# Mutating a nanobody against a heavy-metal-associated domain

The target was a heavy-metal-associated domain-containing protein from Bacillota.

Target sequence: MQDRTEMNREEPEQTYGFTVVPGSGQDSSALQEKLRAMPGVTGAEVSELQGRVWVQAHGLARTVLEQAITQSGYEVTGCTDESGRD

Starting nanobody, numbered sequentially along the chain: EVQLVESGGGLVQAGGSLGLSCSASGLAVSDYVMGWYRQAPGKQREFVARIFLRGMTAYADTVKGRFTISRDNAKNTVYLQMNSLKPEDTAVYYCSSEYGTDPPYWGQGTLVTVSS

This is the structural model for those sequences.
């Protein structure tokens, strides 16, 4: 019980970039606000033009974030860890 | 033609501070995710810091809390403030445009040497 909560405080913050089909979603501002409201999310930015959703979080699985994006109507086609890849 | 020009590198003692600048021409830094990377001799280039379109930032774990990326859209310049420098921070530092170009644009690099 306690150790999972402590791990959230100490886990490295990860930044994920999700690729979405351009125009697949409903409202990019609404998605951005939904993501920013999720516990563990410290930042989120959506670029419909680039077909990208960036989410910064700690203690959250990639699949949880992906599910939030798809539940907002976006079709996700990929995800990358953007903390140190180029 | 797009150019990214880094400046501000030099020799600094461990525990010291140094500020890097990346001046851009031919692109607006406000339109791109901009980043700093570094490459030490004999090592792979590694991510340092990134600033997203609306000001969200990300940092490598090894620099978090010590380095700060920022951007001045009016000067078309990206900055990396480096505090509490360690010898392990010695590297050539590169500015990059990310996402929205393929391939990304890169600067020529600026050398930072941290003496122990």
């Amino acid at each position: 019980m306690q150790d999972r909560t402590e791990m959230n405080r100490e886990e490295p913050e990860q930044t994920y970039g999700f690729t979405v089909v351009p125009g697949s979603g409903q409202d990019s501002s609404a998605l951005q606000e939904k993501l920013r409201a999720m516990p563990g999310v410290t930042g989120a930015e959506v670029s419909e033009l680039q077909g990208r959703v960036w989410v910064q979080a700690h203690g959250l699985a990639r699949t949880v974030l992906e599910q939030a994006i798809t539940q907002s109507g976006y079709e996700v086609t990929g995800c990358t860890d953007e903390s140190g890849r180029d | 033609e797009v150019q990214l020009v880094e400046s501000g590198g030099g020799l600094v003692q461990a525990g010291g501070s140094l500020g890097l600048s990346c001046s851009a021409s031919g692109l607006a830094v406000s339109d791109y995710v901009m980043g700093w990377y570094r490459q030490a001799p004999g090592k792979q280039r590694e991510f340092v810091a990134r600033i997203f379109l609306r000001g969200m930032t990300a940092y490598a774990d090894t620099v978090k809390g010590r380095f700060t990326i920022s951007r001045d859209n009016a000067k078309n310049t990206v900055y990396l403030q480096m505090n509490s420098l360690k010898p392990e921070d010695t590297a050539v530092y590169y500015c990059s445009s990310e996402y929205g170009t393929d391939p990304p644009y890169w600067g020529q690099g600026t050398l930072v040497t941290v003496s122990s």

All structures and binding changes here were predicted by computation, and none was confirmed by measurement.

## R to S at position 54, M to V at position 56

The starting binder, the first parent, could not be placed reliably on the target, so its CDR2 residues R54 and M56 had no known partners. With these mutations, the predicted association seemed to deteriorate. The variant also lacked a dependable pose, leaving no contacts to explain the decline.

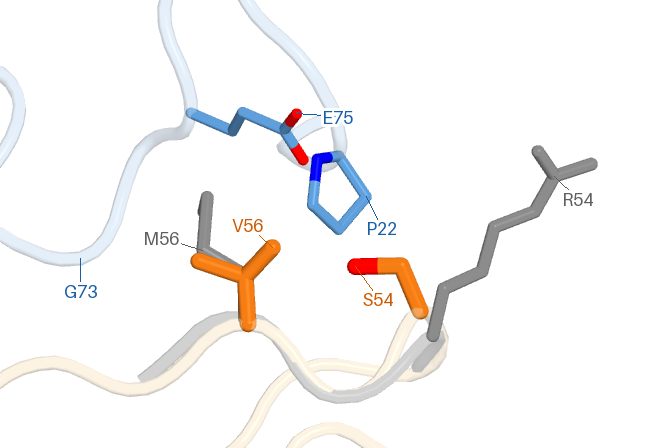
Positions 54 (R to S) and 56 (M to V) near target P22, G73 and E75, with the old binder laid onto the new pose, old side chains gray, new ones orange and target residues blue. These views use one predicted model apiece and draw its polar contacts as dashes; the text goes by what most predictions agree on, which may be fewer bonds.

## F to K at position 52, M to N at position 56

Two hydrophobic CDR2 residues of the binder, neither with assignable contacts, became polar. The pair pushed predicted binding downward. Placement remained uncertain, so a need for hydrophobic surface here was only a guess.

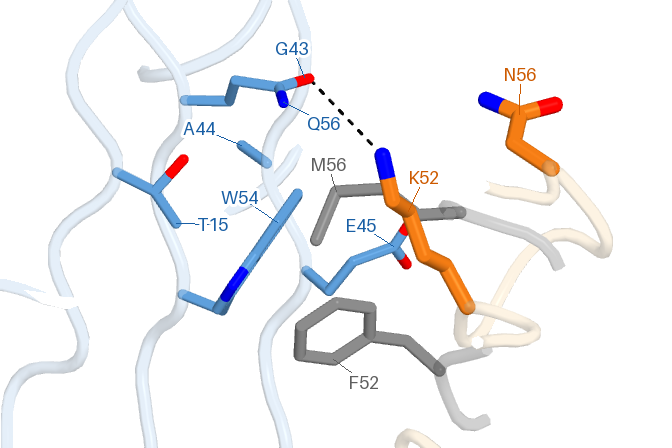
Positions 52 (F to K) and 56 (M to N) with target E45, W54 and Q56.

## R to N at position 50, F to M at position 52, G to Q at position 100

This variant removed a charge and a ring from the binder's CDR2 and added a side chain in CDR3, all at sites without known partners. Once the mutations were introduced, the modelled interaction weakened. No reliable pose emerged to show why.

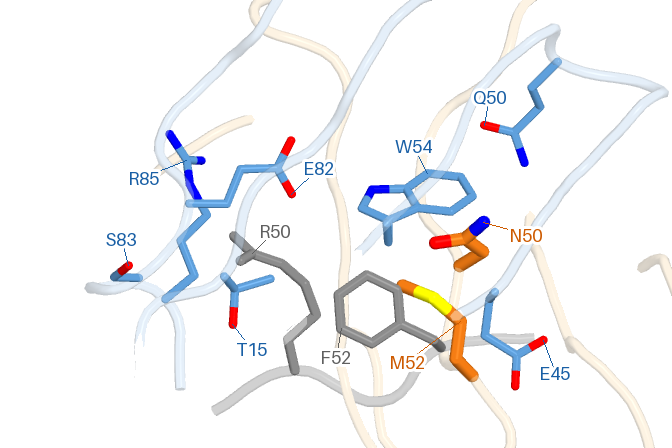
Positions 52 (F to M) and 50 (R to N) with target T15, W54 and E82.

## R to N at position 54, Y to L at position 99

Binder R54 in CDR2 and Y99 in CDR3 likewise had no established contacts. Carrying both replacements, the binder was predicted to be impaired relative to the parent. Its position on the target stayed unresolved, and the starting sequence remained the parent.

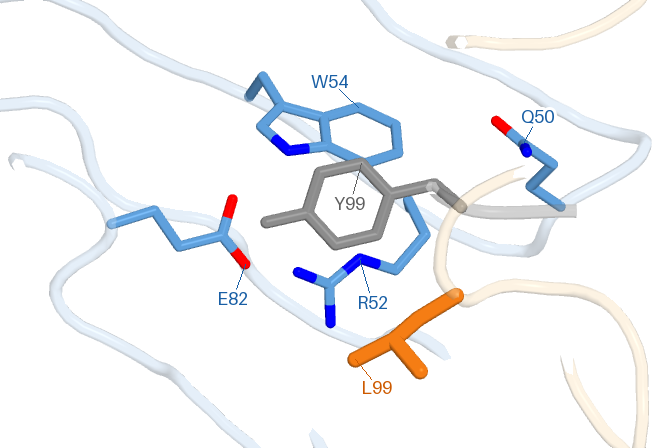
Position 99 (Y to L) with target Q50, R52, W54 and E82.

## L to F at position 53, R to K at position 54, G to K at position 55

Three consecutive CDR2 residues of the binder, still without known partners, changed together. The variant was predicted to be a stronger binder and became the parent.

A credible pose now appeared. All three new residues formed backbone hydrogen bonds with E45, on a target strand. Binder F53 also rested against target S47 and W54, and binder K54 against E45. The loop may have suited the strand's edge better, with the lysines complementing its acidic glutamate, but no one mutation could be credited.

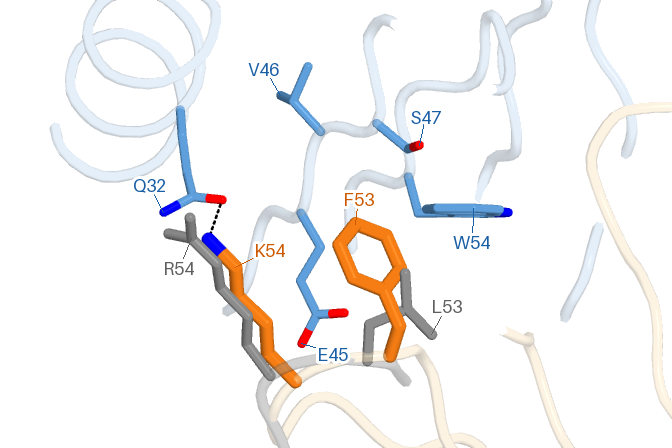
Positions 53 (L to F) and 54 (R to K) with target E45, S47 and W54.

## K to R at position 55, G to P at position 100

Binder K55 made a backbone hydrogen bond to target E45, and G100, in CDR3, made one to target Q50. With these mutations, the computed association seemed to worsen, and the pose became unreliable. Proline restricts the backbone and lacks an amide hydrogen, which may have disturbed the Q50 bond, although the arginine could also have contributed.

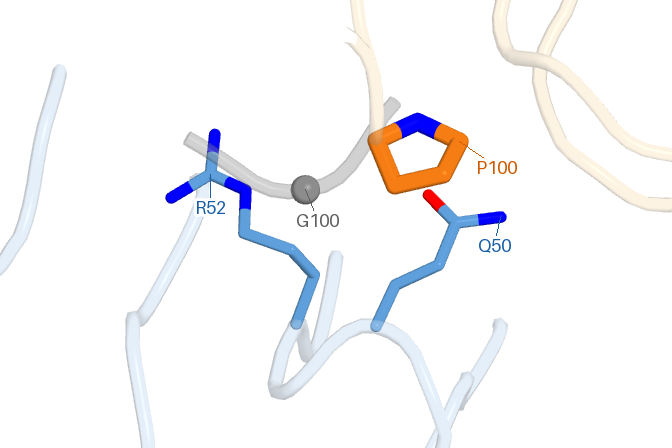
Position 100 (G to P) with target Q50 and R52, the variant laid onto the parent's pose.

## F to P at position 53, K to G at position 55

Both binder residues bonded to target E45 through the backbone, and F53 also lay against target S47 and W54. The mutations moved predicted binding essentially nowhere, and the parent was kept.

The pose shifted. Binder P53 retained only the W54 contact, while G55 kept its E45 bond, which evidently needed no lysine. Binder G100 lost its bond to target Q50, and framework F47 left target S83. The contacts did not explain why these losses cost so little.

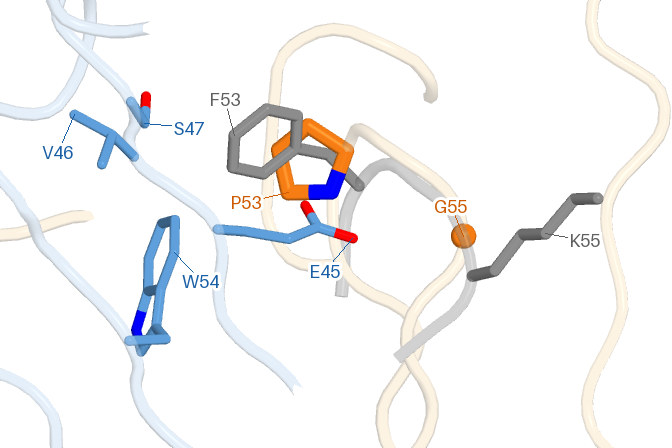
Positions 53 (F to P) and 55 (K to G) with target E45, S47 and W54.

## Y to H at position 99, G to N at position 100

These CDR3 neighbors both engaged Q50 in a target helix, Y99 by packing and G100 through a backbone hydrogen bond. Once they were replaced, the predicted interaction weakened. The variant could not be placed with confidence, perhaps because a smaller ring and a less flexible backbone fitted poorly around Q50.

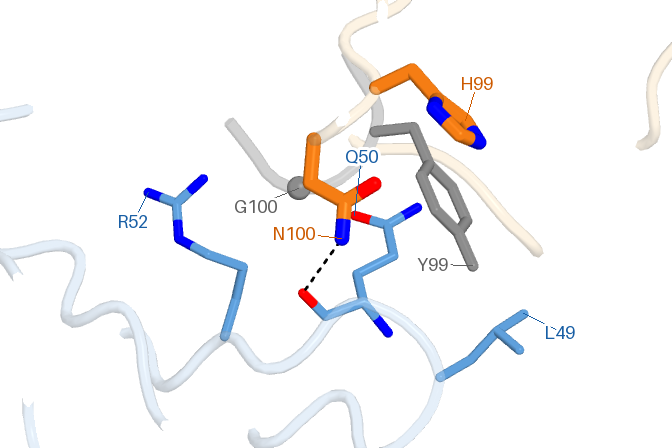
Positions 100 (G to N) and 99 (Y to H) with target L49, Q50 and R52.

## F to S at position 52, A to E at position 58, Y to I at position 99

In the binder's CDR2, F52 packed against target T15 and W54, while A58 grazed target T15, Q56 and E82. Binder Y99 leaned on target Q50. Carrying the three mutations, the binder was predicted to be severely impaired, and no trustworthy pose remained. Losing two aromatic contacts and putting an acid near target E82 were both plausible causes.

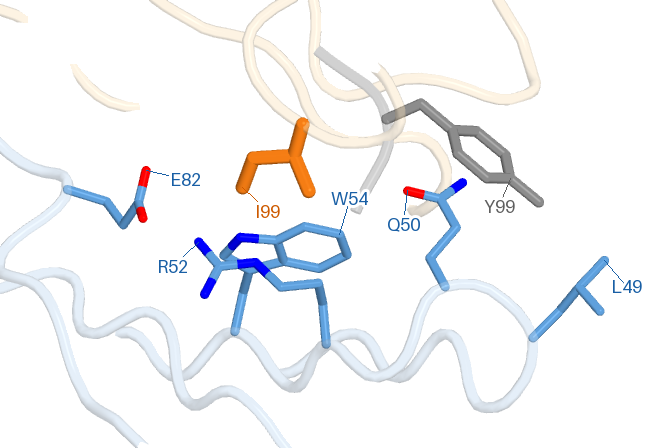
Position 99 (Y to I) with target L49, Q50 and W54, the variant laid onto the parent's pose.

## F to Q at position 53, E to R at position 98

Binder F53 contacted target E45, S47 and W54, whereas E98, in CDR3, only brushed target Q50. This variant was predicted to be a much stronger binder and was carried forward as the parent.

Binder Q53 kept the E45 backbone bond and W54 packing, and added hydrogen bonds to target S47 and Q50. Binder R98 formed a salt bridge with E82 in a target loop, despite lying near the like-charged target R52. Binder Y99 gained a hydrogen bond to the backbone of target L49. Both the charge reversal and the new polar bonds could have helped.

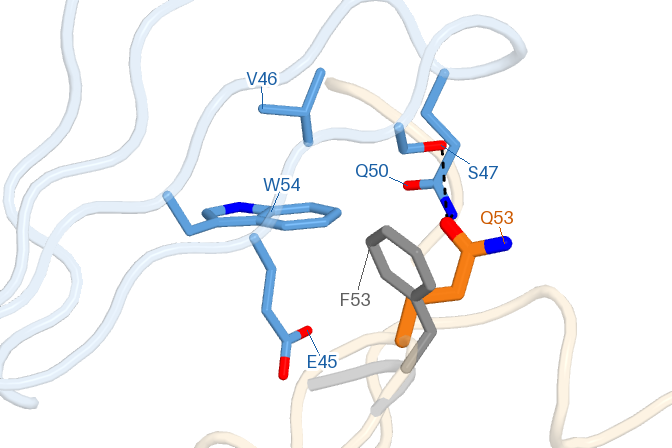
Position 53 (F to Q) with target E45, S47, Q50 and W54.

## R to H at position 50, Y to E at position 99

Binder R50 held target E82 by a salt bridge and a hydrogen bond to its backbone. Binder Y99 bonded to target L49 and packed against Q50. With these mutations, the predicted association seemed to deteriorate sharply, and the pose was no longer dependable. Histidine, shorter and mostly neutral, probably could not hold E82, and glutamate offered no ring for Q50.

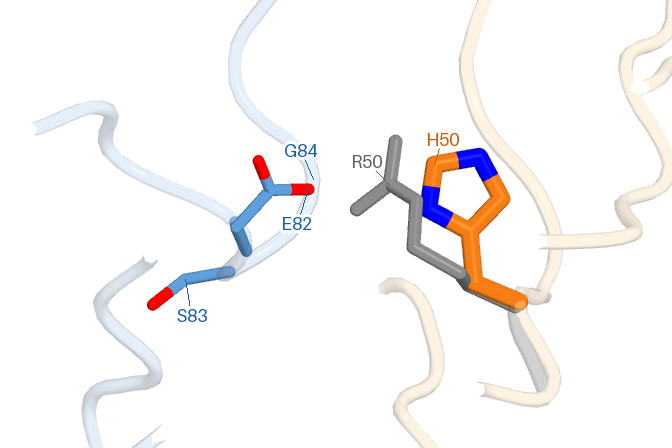
Position 50 (R to H) with target E82, S83 and G84, the variant laid onto the parent's pose.

## V to F at position 33, Y to V at position 99

Binder V33, in CDR1, sat against target W54, and Y99 engaged target L49 and Q50. The mutations pushed predicted binding far downward, leaving no reliable placement. Phenylalanine may have crowded W54, while valine lacked tyrosine's reach and hydroxyl.

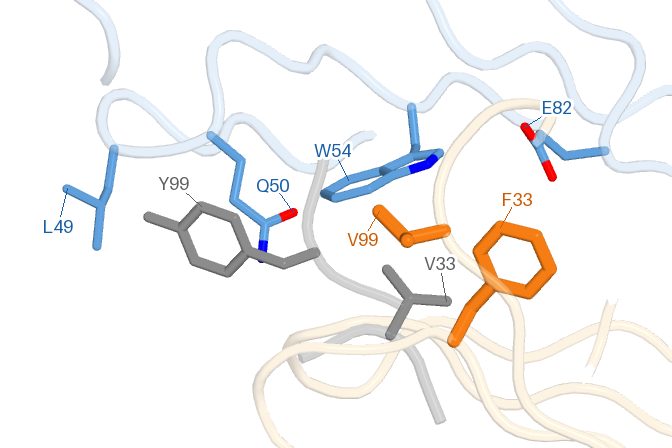
Positions 33 (V to F) and 99 (Y to V) with target L49, Q50 and W54.

## F to Y at position 52, K to N at position 54

Binder F52 packed against target T15, W54 and E82. Binder K54 hydrogen-bonded to target Q32, besides its packing and backbone bond with E45. Once the mutations were introduced, the modelled interaction weakened.

Binder Y52 kept W54 and hydrogen-bonded to E82 but lost T15, while N54 kept E45 but lost Q32. The bonds from binder Q53 to target S47 and binder Y99 to target L49 also disappeared. One new hydrogen bond apparently did not repay these losses.

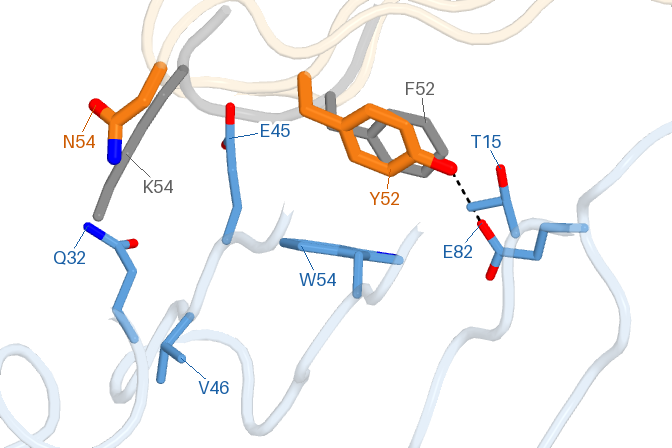
Positions 52 (F to Y) and 54 (K to N) with target T15, Q32, E45, W54 and E82.

## Y to F at position 32, V to I at position 33

In the binder's CDR1, Y32 lightly touched target Q50 and V33 packed against target W54. Carrying these conservative mutations, the binder was predicted to be impaired relative to the parent.

Binder F32 made no lasting contact, and I33 still met W54. Binder K64 gained a salt bridge with target E13, but binder R50 lost its bridge with target E82, possibly the more valuable of the two.

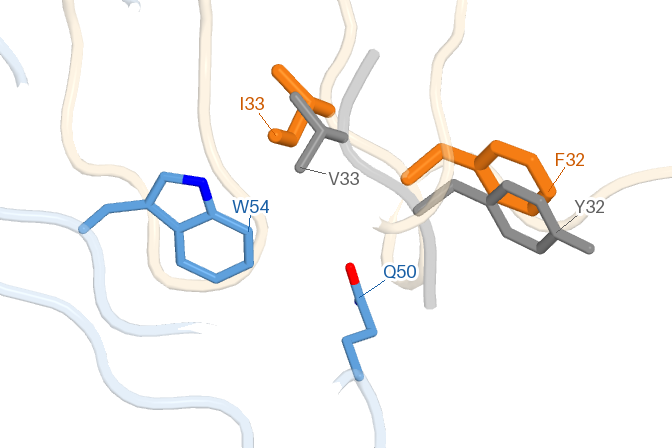
Positions 33 (V to I) and 32 (Y to F) with target Q50 and W54.

## Q to L at position 53, K to F at position 54

Both binder residues made backbone bonds to target E45. Q53 also hydrogen-bonded to target S47 and Q50 and packed against W54, while K54 bonded to target Q32 and lay along E45. The variant was predicted to be a stronger binder and became the parent.

Binder L53 and F54 kept the backbone bonds and the packing on W54 and E45, respectively. The hydrogen bonds to S47, Q50 and Q32 vanished, as did binder Y99's bond to target L49. The contacts alone did not explain the gain, though burying nonpolar surface may have outweighed polar bonds that water could equally satisfy.

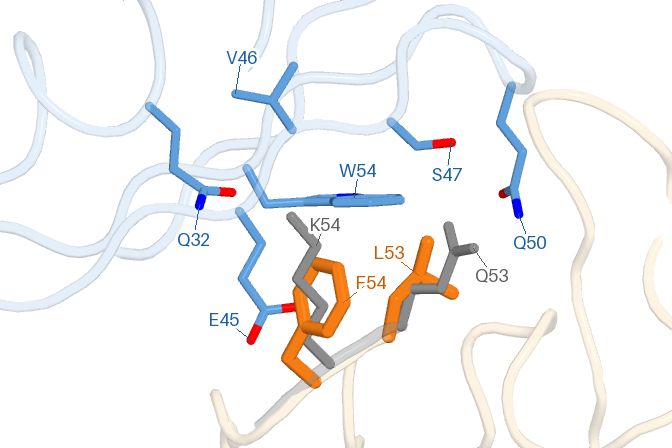
Positions 53 (Q to L) and 54 (K to F) with target Q32, E45, S47, Q50 and W54.

## V to L at position 33, F to I at position 52, L to Q at position 53

All three binder residues packed against target W54. F52 also touched target T15 and E82, and L53 made a backbone bond to E45. With these mutations, the computed association seemed to deteriorate greatly.

Binder L33 only skimmed W54 and E82, and I52 retained W54 alone. Binder Q53 packed against E45 and W54 without the backbone bond. Since glutamine had served in an earlier parent, poorer packing at positions 33 and 52 was the likelier cause.

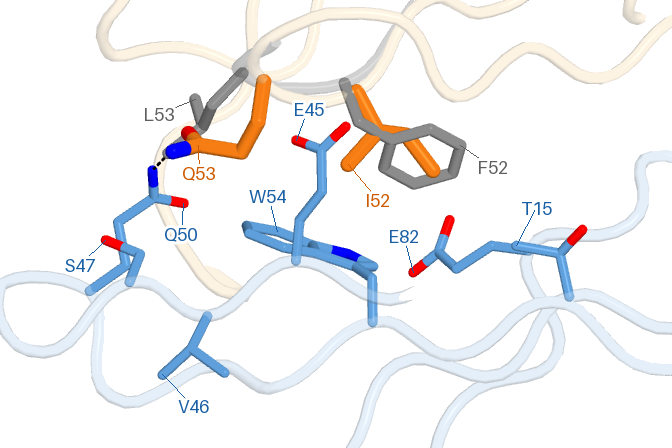
Positions 53 (L to Q) and 52 (F to I) with target T15, E45, W54 and E82.

## L to W at position 53, F to S at position 54, G to E at position 100

Binder L53 and F54 made backbone bonds to target E45 and packed against target W54 and E45, respectively. Binder G100 bonded to target Q50. The mutations pushed predicted binding steeply downward, and the pose became uncertain. Tryptophan's bulk, the missing phenyl ring or the loss of glycine's flexibility could each have been responsible.

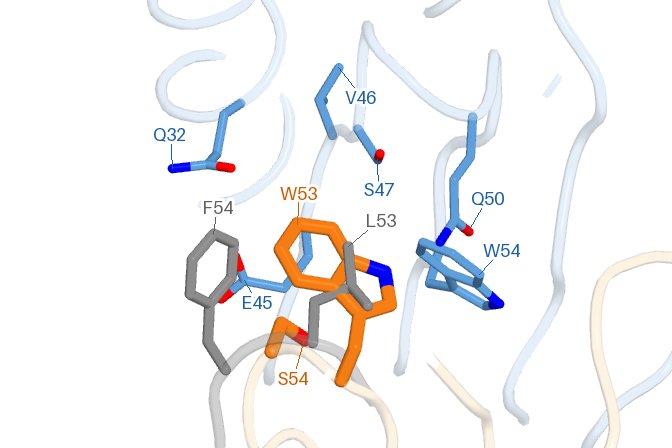
Positions 53 (L to W) and 54 (F to S) with target E45, S47 and W54.

## The resulting design

The best design overall came from Q to L at position 53 with K to F at position 54.

Final sequence: EVQLVESGGGLVQAGGSLGLSCSASGLAVSDYVMGWYRQAPGKQREFVARIFLFKMTAYADTVKGRFTISRDNAKNTVYLQMNSLKPEDTAVYYCSSRYGTDPPYWGQGTLVTVSS

It had a confidently modelled interface and was predicted to bind far better than the start. Position 53 had returned to leucine, so only F54, K55 and R98 were new.

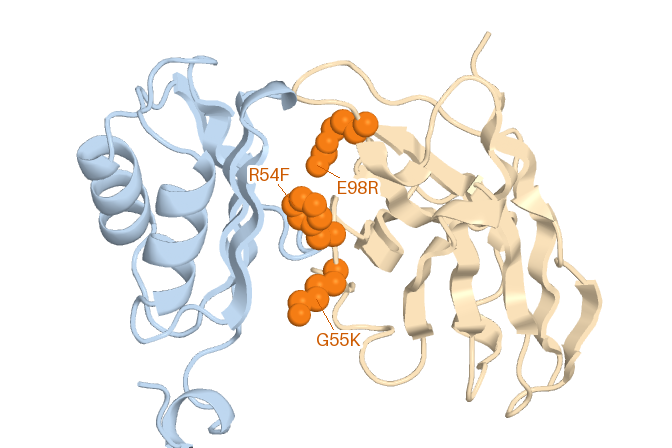
The whole final complex, target pale blue and binder pale orange, with side chains that differ from the start as orange spheres.

## What this target wants from a binder

The predictions favored a CDR2 laid along the target's strands, with binder positions 53 to 56 making backbone hydrogen bonds to E45 and T57 making one to target Q56. Target W54 was surrounded by a small V33, an aromatic F52, L53 and M56, the last also covering target G43 to E45. Binder position 53 accepted several side chains, and the best combination paired leucine there with phenylalanine at 54 and lysine at 55.

The models also favored two binder arginines, R50 and R98, pairing with target E82. Target Q50 was held by the ring of binder Y99 and by backbone bonds from D31 and G100.

The predictions argued against enlarging binder V33, replacing R50, F52, M56, Y99 or G100, or putting a short polar residue at position 54. Every variant that introduced a glutamate also had much weaker predicted binding. Because mutations always came in groups, these preferences were inferred from combinations rather than isolated one by one.